# Fitting a helical minibinder to a hydrophobic surface with charged edges

This site mixes aromatic and aliphatic side chains with charged ones. A binder has to shield the greasy parts from water without burying any charge that lacks a partner. The target is DNAation factor subunit beta from Armadillidium nasatum, or possibly one domain of it, and the starting design is a 66-residue minibinder with two helices joined by a loop.

Target sequence: MLYIYHSHYFNRSENNPELRLCSATGLFHCFGDFQSPQCHSKHVINPYKSREERIIFSTWNFDHVIEKSRSIIPLVRKAIEENPNKLTVNTDYLFELLFEHLRRTESKLRGNLKLVNIVCHNKNPHNLGCDKRKLIYEEFSEPKELHRAKKIRL

Starting binder: MSLEEFLLLMRGEVVFSELDEMANDSELSDSQKKIVRQIIRELRPKYEKRLEEIREEDEEEERRRQ

Predicted structure:
């Protein structure tokens, strides 16, 4: 559950319908599981209608086509557990993986963000688009890839 | 608030919440937690800078429409 659903209201006044998250009356539609073109159960909710619907809405998830934070953070943890004293993390690359892909593709809601009921949400970690050798490397690793992939932390 | 700002706020909340939990996880050693805290220390300024940049871009776009 995301903290911001209690402190922020979604912008219902967005003029471009492809960028709008809900209808003008506050109705949100589930877009279905990541691999489906639509929600076969046709889940809908209006968090502005009642307190009960706001509570249920808090169980809904935004599912990006690639859920970077949920696939990358476990990878970082695993690397720390396996190599605790020689680990160097490229935080510029980590930031790019976690945050930068959102910027240029969010103009098309259907292509880049799926709002889903919890039943339709896929929480399994993914490794799509992550090059582990650019993200995590040991400072004393063998030199064959070191000069190309090494990032000095400032 | 623009969609870009909303998505960045949402993603930041998830990312930093998960990293904070890792930094306090008793299953990790003190040296491992220190690495996690360093990662947070380096990411947070980058995140805050990006958020500020988006807000400035949104303000510029609003001025152009007037």
């Amino acid at each position: 559950m995301l903290y911001i659903y209690h402190s922020h209201y979604f912008n219902r006044s967005e003029n471009n319908p492809e960028l709008r998250l809900c209808s003008a009356t506050g109705l949100f539609h589930c877009f279905g599981d990541f691999q489906s073109p639509q929600c076969h159960s046709k889940h809908v909710i209006n968090p502005y209608k009642s307190r009960e619907e706001r509570i249920i809405f808090s169980t809904w998830n935004f599912d990006h086509v690639i859920e970077k934070s949920r696939s990358i953070i476990p990878l970082v943890r695993k690397a720390i557990e396996e190599n605790p004293n020689k680990l160097t993390v490229n935080t510029d690359y980590l930031f790019e993986l976690l945050f930068e892909h959102l910027r240029r593709t969010e103009s098309k809601l259907r292509g880049n963000l799926k709002l889903v009921n919890i039943v339709c949400h896929n929480k399994n970690p993914h490794n799509l688009g992550c090059d582990k050798r650019k993200l995590i490397y040991e400072e004393f690793s063998e030199p064959k890839e070191l000069h190309r992939a090494k990032k000095i932390r400032l | 608030m623009s969609l870009e700002e909303f998505l960045l706020l949402m993603r930041g909340e998830v990312v930093f919440s998960e990293l904070d939990e890792m930094a306090n996880d008793s299953e990790l050693s003190d040296s491992q937690k220190k690495i996690v805290r360093q990662i947070i220390r380096e990411l947070r300024p980058k995140y805050e800078k990006r958020l500020e940049e988006i807000r400035e871009e949104d303000e510029e776009e609003e001025r152009r429409r007037q």

Nothing here is measured at the bench: structures and outcomes alike are computed. Each variant is built on and compared with the baseline, the best design so far. Replacements are always in the binder.

## 1. M10->A and E13->R

In the first helix, binder M10 rests against target L2 and I4, while binder E13 grazes target Y3 and I4. In this binder, the pair is not predicted to alter binding, so the baseline stays. Neither new residue holds a steady contact, which suggests that the methionine's packing is dispensable.

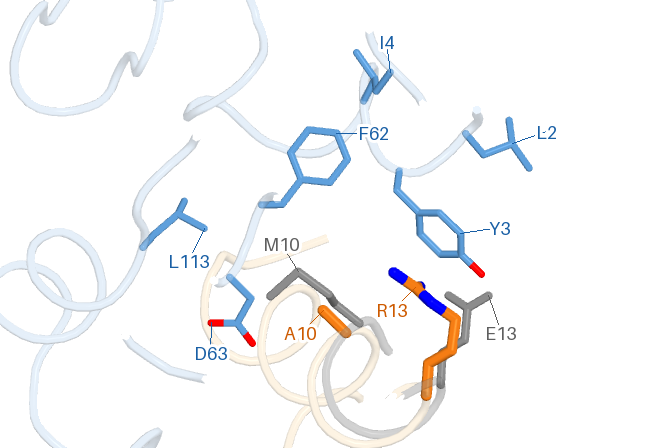
M10->A and E13->R near target L2, Y3 and I4, with old side chains in gray, new ones in orange and target residues in blue. These views use one predicted model apiece and draw its polar contacts as dashes; the description keeps to bonds found in a majority of the models.

## 2. E4->Y, F6->M and E18->Q

Binder E4 lies against target R103, binder F6 meets target I4, and binder E18 forms a salt bridge with target R70. Think of this set as neutral for predicted binding; it is not kept. The tyrosine reaches target R103, R104 and L109, the methionine only brushes target S7, and the glutamine settles on target I73. Gains and losses may cancel.

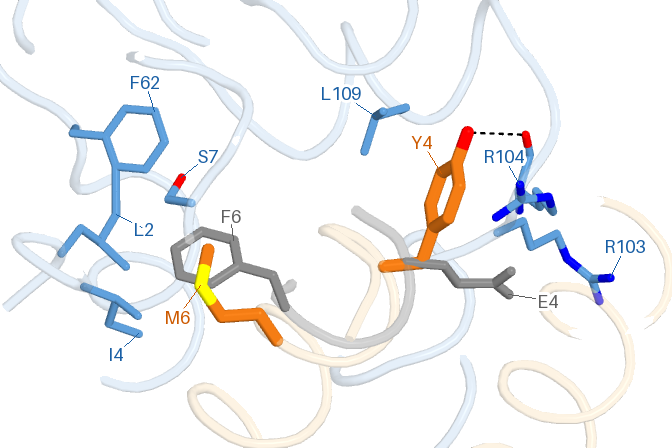
E4->Y and F6->M with target I4, S7, R103, R104 and L109.

## 3. L8->F and Q38->R

Binder L8 sits on target F99, and binder Q38, in the second helix, skims target R153. Per the model, binding moves neither up nor down, and the baseline holds. The phenylalanine has the same partner as the leucine and the arginine hardly reaches target L87, so the extra bulk seems to add little.

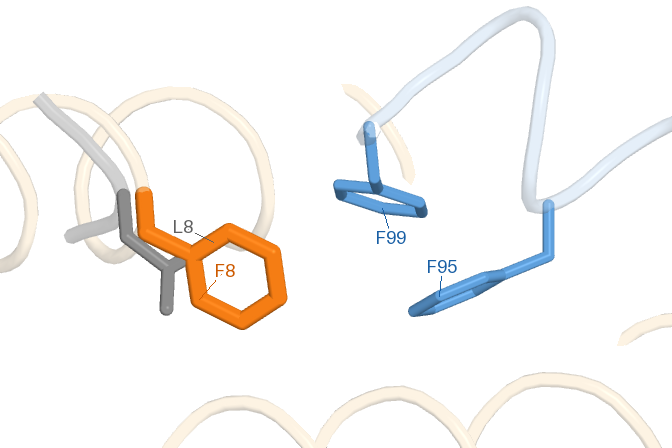
L8->F beside target F95 and F99.

## 4. K46->L and E57->L

Binder K46 lies across target T91, D92 and F95, pairing its charge with the aspartate. Binder E57 pairs with target R103. The two leucines leave predicted binding about the same and are dropped. Both salt bridges go, but binder L46 keeps the lysine's packing partners, so this position apparently needs no charge.

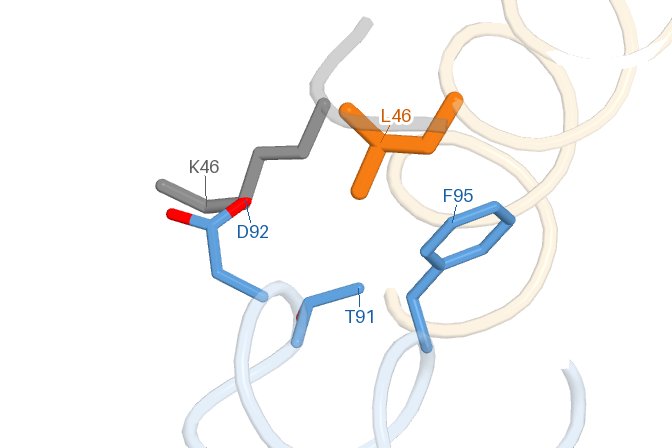
K46->L against target T91, D92 and F95.

## 5. E4->I, G12->P and R50->L

Binder E4 touches target R103, and binder G12 grazes target F99. Binder R50 contacts target F95 and bridges to target E100, but sits close to the like charge of target R103. The trio is best read as neutral for modelled binding, and the baseline stays. The pose shifts, with the proline and leucine both meeting target F99 and L102 while binder L8 and R11 lose their packing there, plausibly an even trade.

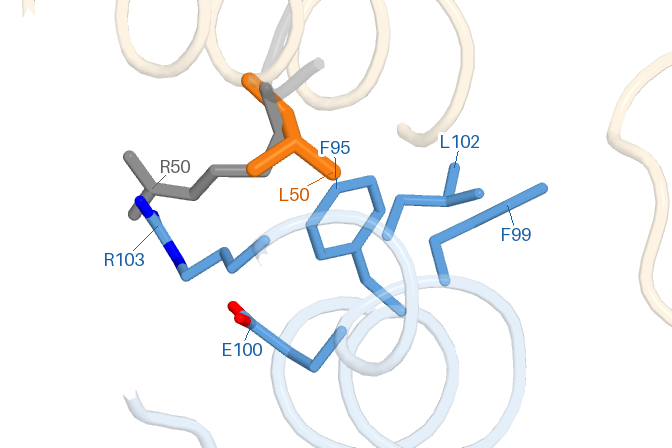
R50->L among target F95, F99, E100, L102 and R103.

## 6. E27->Y and E42->Y

Binder E27, in the loop, forms a salt bridge with target R77, and binder E42 hydrogen-bonds to target T91. Computed binding stays level with the baseline, which remains in place. Binder Y42 gains a hydrogen bond to target D92 and reaches target K150, perhaps offsetting the lost bridge in the loop.

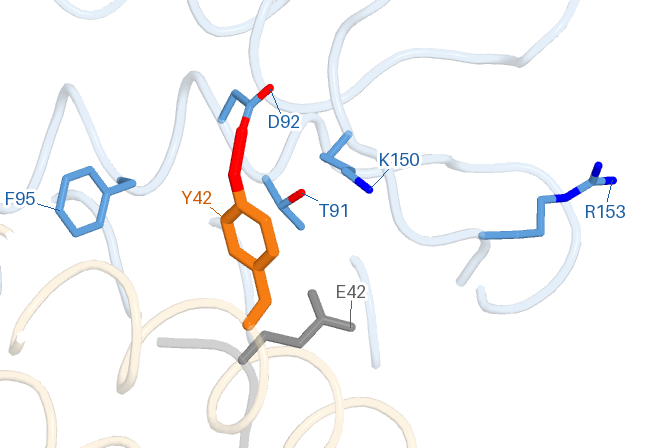
E42->Y with target T91, D92 and K150.

## 7. Q32->F and L43->A

Binder Q32 rests on target I80 and P84, and binder L43 nestles against target L94 and F95. In this binder, the pair sharply reduces predicted binding and is discarded. The model cannot place the variant reliably, so new contacts are unknown. Alanine may leave a hydrophobic gap, though the phenylalanine could also be responsible.

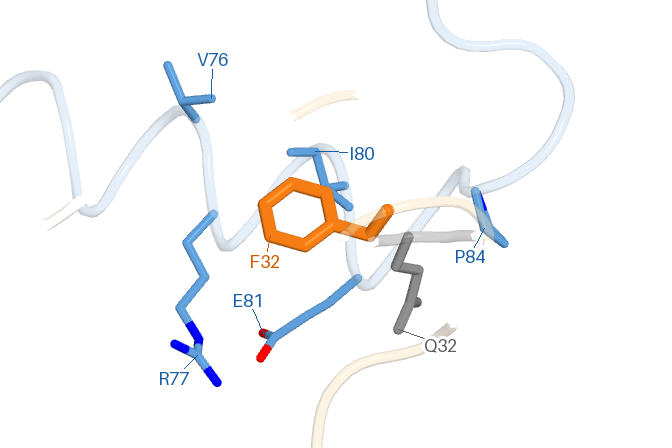
Q32->F near target I80 and P84, with the variant laid onto the earlier design's pose.

## 8. E18->D and E57->N

Binder E18 and E57 form salt bridges with target R70 and R103, respectively. Think of these replacements as neutral for expected binding; the baseline is unchanged. The aspartate touches target I73, and the asparagine finds no lasting partner. As in variants 2 and 4, neither bridge appears essential in this pose.

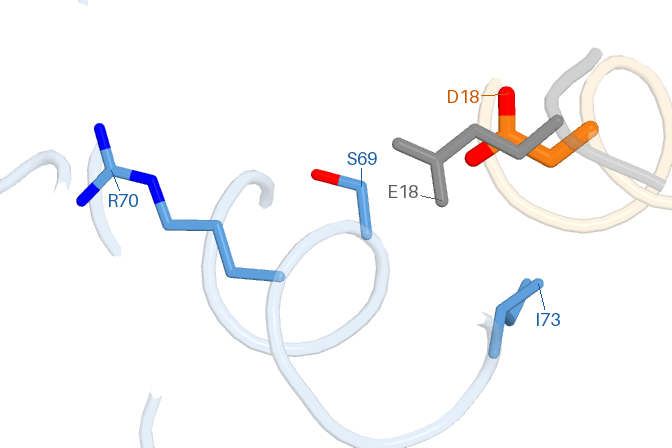
E18->D near target S69, R70 and I73.

## 9. L19->M, E42->D and L43->D

Binder L19 touches target I73, binder E42 hydrogen-bonds to target T91, and binder L43 covers target L94 and F95. Per the model, binding falls far below the baseline, which stays. No dependable pose emerges. A carboxylate facing hydrophobic side chains is costly to strip of water, making binder D43 the likeliest cause, although it is not tested alone.

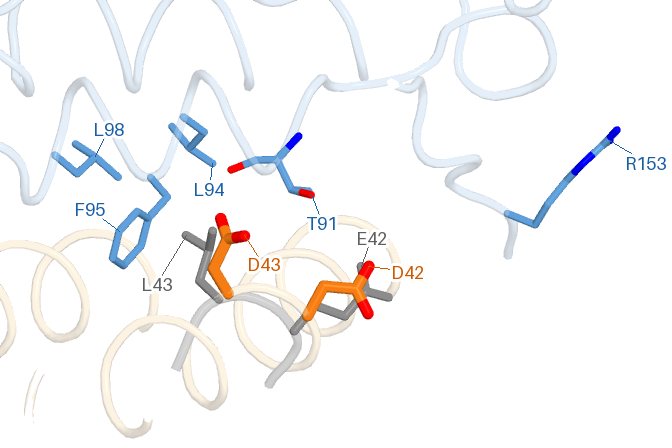
L43->D and E42->D with target T91, L94, F95 and L98.

## 10. E4->Q, L43->K and R50->A

Binder E4 touches target R103, binder L43 meets target L94 and F95, and binder R50 contacts target F95, E100 and R103. Together, the replacements greatly weaken predicted binding and are dropped. The placement is again too uncertain to read. Loss of the leucine at binder position 43 is the thread shared with variants 7 and 9, suggesting that it anchors the second helix.

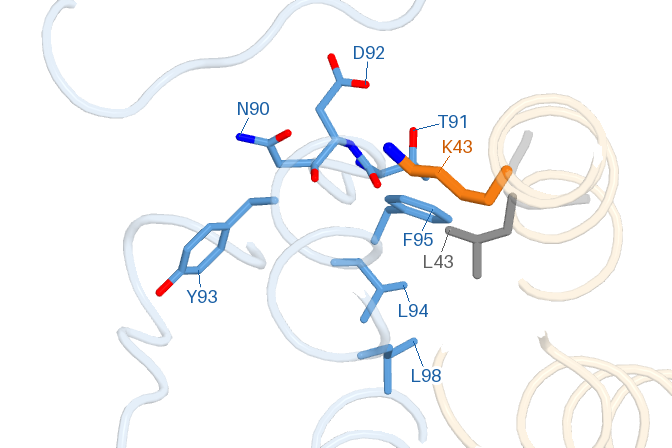
L43->K near target T91, L94 and F95, with the variant laid onto the earlier design's pose.

## 11. E4->F and L43->F

Phenylalanines replace binder E4, next to target R103, and binder L43, on target L94 and F95. This counts as a downgrade to predicted binding, so the baseline holds. Binder F4 meets target L109, and binder F43 extends its packing to target L98 and F99. These added contacts do not explain the decline; the ring may fit less comfortably than leucine.

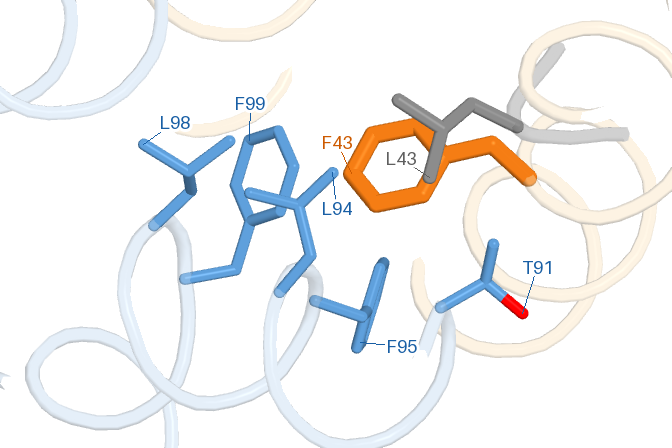
L43->F among target L94, F95, L98 and F99.

## 12. I39->V and E57->D

Binder I39 leans on target V89, and binder E57 pairs with target R103. Modelled binding moves in neither direction, and the variant is set aside. The valine still reaches target V89 and adds target T91, so a smaller branched residue seems sufficient. The aspartate has no stable contact.

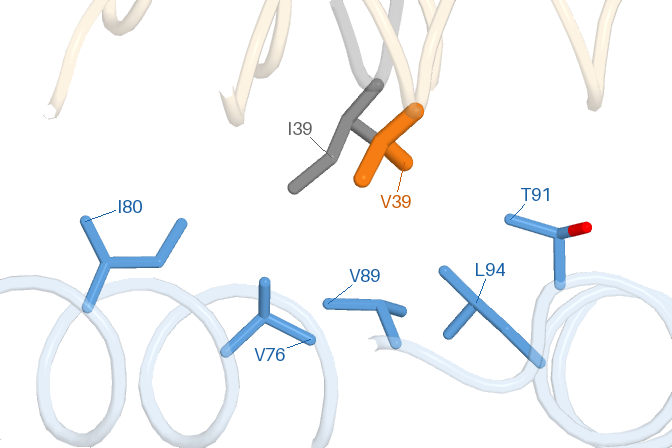
I39->V beside target V89, T91 and L94.

## 13. L7->H, V14->D and K46->L

Binder L7 rests on target L113, binder V14 grazes target S69, and binder K46 spans target T91, D92 and F95. In this binder, the combination boosts predicted binding and becomes the baseline.

The pose shifts. Binder H7 sits among target Y9, F10 and F62, binder D14 forms a salt bridge with target K68, and binder L46 keeps target T91 and F95. Binder L3 also gains target R54 and F57. Since K46->L is part of the neutral variant 4, the new aromatic and ionic contacts are the likelier source, though no replacement is isolated.

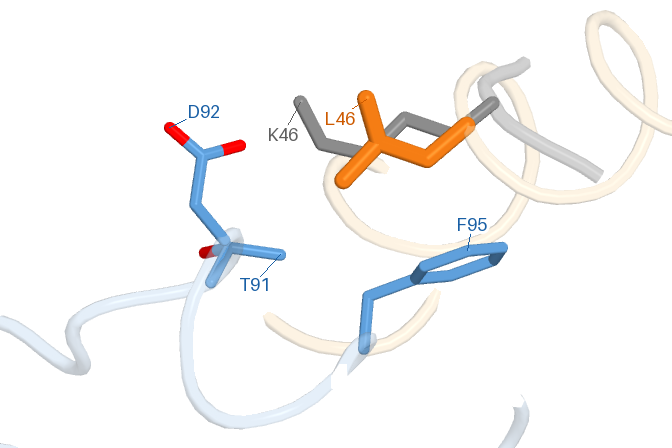
K46->L with target T91, D92 and F95, the old binder laid onto the new pose.

## 14. E4->Y and R11->T

In the shifted pose, binder E4 contacts target Y9 and F10, hydrogen-bonds to target Y48 and pairs with target R12. Binder R11 lies on target F99. Think of the pair as an upgrade to predicted binding; it is carried forward.

Binder Y4 fits against target Y9, F62 and H101 and hydrogen-bonds to the backbone of target F99. Binder T11 touches target K68 and F99, and binder L3 gains target W60 and F62. The tyrosine has different neighbors here than in variant 2, which may explain the different result, but the threonine could share the credit.

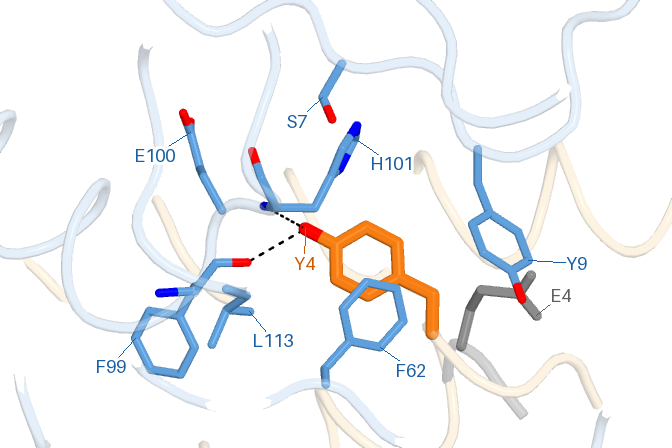
E4->Y with target Y9, F62, F99 and H101, the old binder laid onto the new pose.

## 15. G12->L, L46->V and E61->Q

Binder G12 skims target F99, binder L46 rests on target F95, and binder E61 bridges to target R12 while touching target Y48. Per the model, binding drops steeply, and variant 14 remains the baseline.

Binder L12 meets target F99, binder V46 adds target M1 and Y5, and binder Q61 touches target R12 without a salt bridge. The pose moves, pulling binder L3 off target W60 and F62 and breaking the hydrogen bond from binder Y4. Bulk in place of glycine may push the first helix out of position.

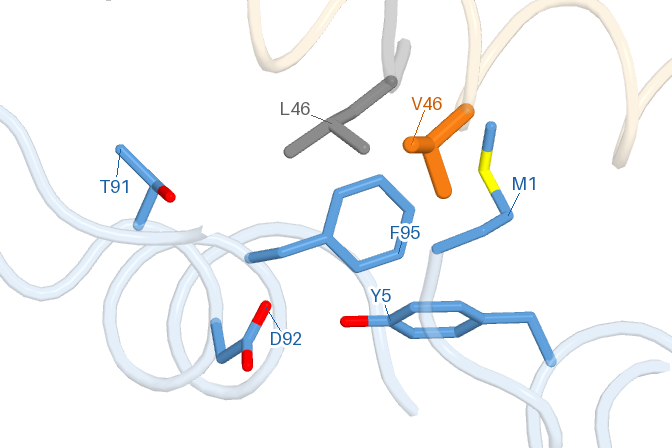
L46->V with target M1, Y5 and F95.

## 16. Y4->K and L46->F

Binder Y4 sits among target Y9, F62 and H101, and binder L46 touches target F95. These replacements reduce expected binding and are not kept. The lysine contacts only target F10 and lacks the hydrogen bond to the target backbone, while the phenylalanine adds target T91. Losing the tyrosine's fit is a plausible cause, though the larger residue at binder position 46 may contribute.

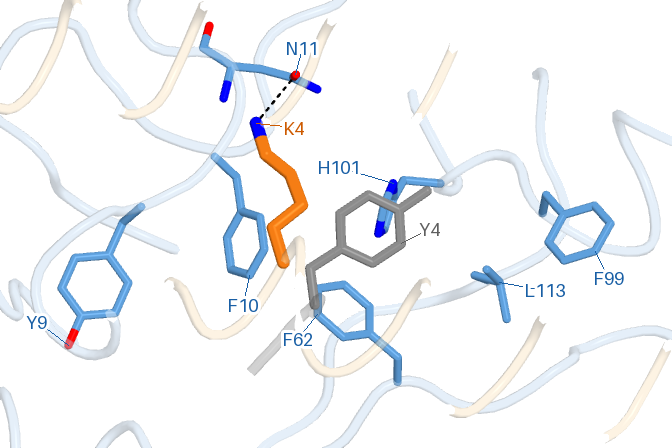
Y4->K near target Y9, F10, F62 and H101.

## 17. L3->M and E18->Q

Binder L3 tucks against target F57, W60 and F62. Binder E18 now pairs with target K68, hydrogen-bonds to target S69 and touches target I73. This is a large downgrade to modelled binding, and the baseline stays. In a shifted pose, the methionine meets target L21 and L109, the glutamine keeps only target I73, and binder Y4 and H7 leave target F62. Either replacement could be unseating the helix.

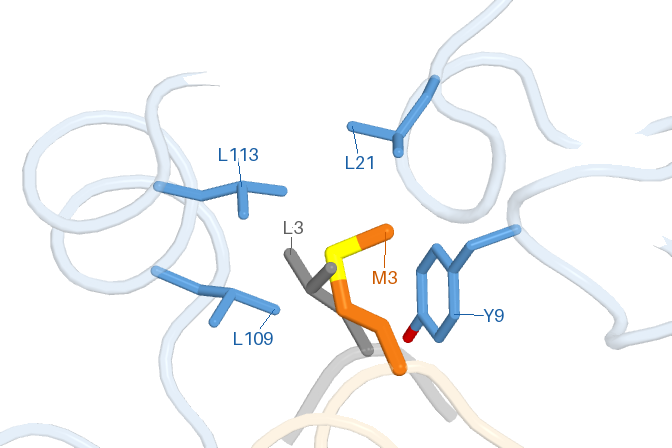
L3->M with target L21 and L109, the old binder laid onto the new pose.

## 18. L8->F, E18->Q and Q38->R

Binder L8 lies on target F99, binder E18 engages target K68, S69 and I73, and binder Q38 has no regular partner. Computed binding moves far downward, so the variant is discarded.

The phenylalanine adds target L102 and the arginine stays free. The glutamine keeps target S69 and I73 but loses the salt bridge, and binder L3 and Y4 slide off target F62. All three replacements are tolerated in the original pose (variants 2 and 3). With E18->Q common to variants 17 and 18, that charge probably matters in the present one.

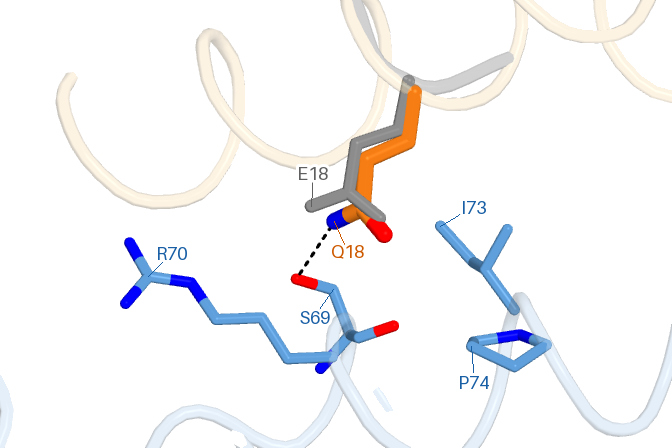
E18->Q with target S69, R70 and I73, the old binder laid onto the new pose.

## 19. E42->K and L43->I

Binder E42 hydrogen-bonds to target T91, and binder L43 contacts target T91, L94, F95 and F99. In this binder, the pair strongly reduces predicted binding and is rejected. The pose shifts, the lysine touches target T91 without a hydrogen bond, and the isoleucine misses target F95 and F99. Branching nearer the backbone may spoil the fit, although the charge reversal cannot be excluded.

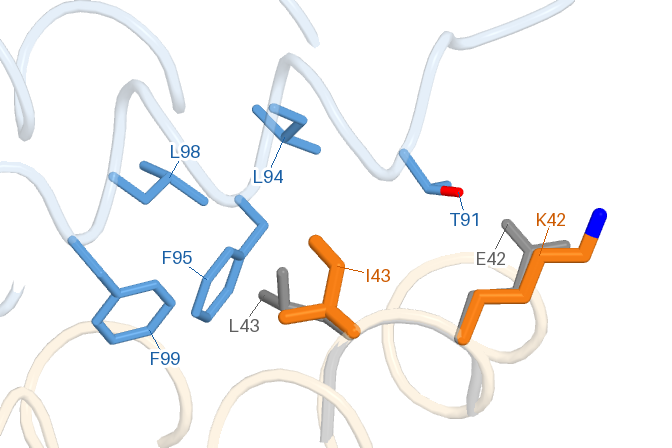
L43->I and E42->K with target T91, L94, F95 and F99, the old binder laid onto the new pose.

## The best design and what the target wants

Variant 14 is the best overall, with a confidently modelled interface and predicted binding far better than at the start. It carries E4->Y, L7->H, R11->T, V14->D and K46->L.

Final binder: MSLYEFHLLMTGEDVFSELDEMANDSELSDSQKKIVRQIIRELRPLYEKRLEEIREEDEEEERRRQ

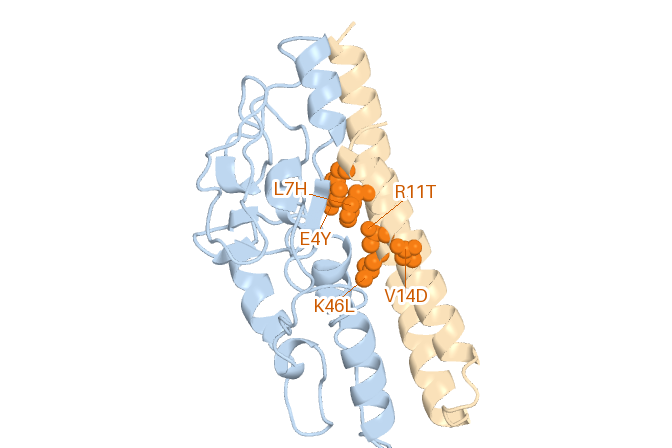
The final complex, with the target in pale blue, the binder in pale orange and side chains that differ from the start as orange spheres.

The predictions favor a first helix seated in the aromatic cluster around target F62. Binder L3 supplies aliphatic packing, while binder Y4 and H7 offer rings that also hydrogen-bond to the target backbone. Further along, they favor acidic residues at binder positions 14 and 18, both paired with target K68. Binder L8, T11 and V15 cover target F99.

On the second helix, the predictions favor leucine at binder position 43, against target L94, F95 and F99, with binder L46 beside it and binder E42 hydrogen-bonding to target T91. Every variant with a smaller, charged, aromatic or differently branched residue at position 43 fares worse.

Because replacements come in groups, these preferences are inferences, and tolerance in one pose may not carry over to another. In the final pose, the predictions argue against replacing binder L43, neutralizing binder E18, or making changes that draw binder L3 and Y4 away from the target's aromatic cluster.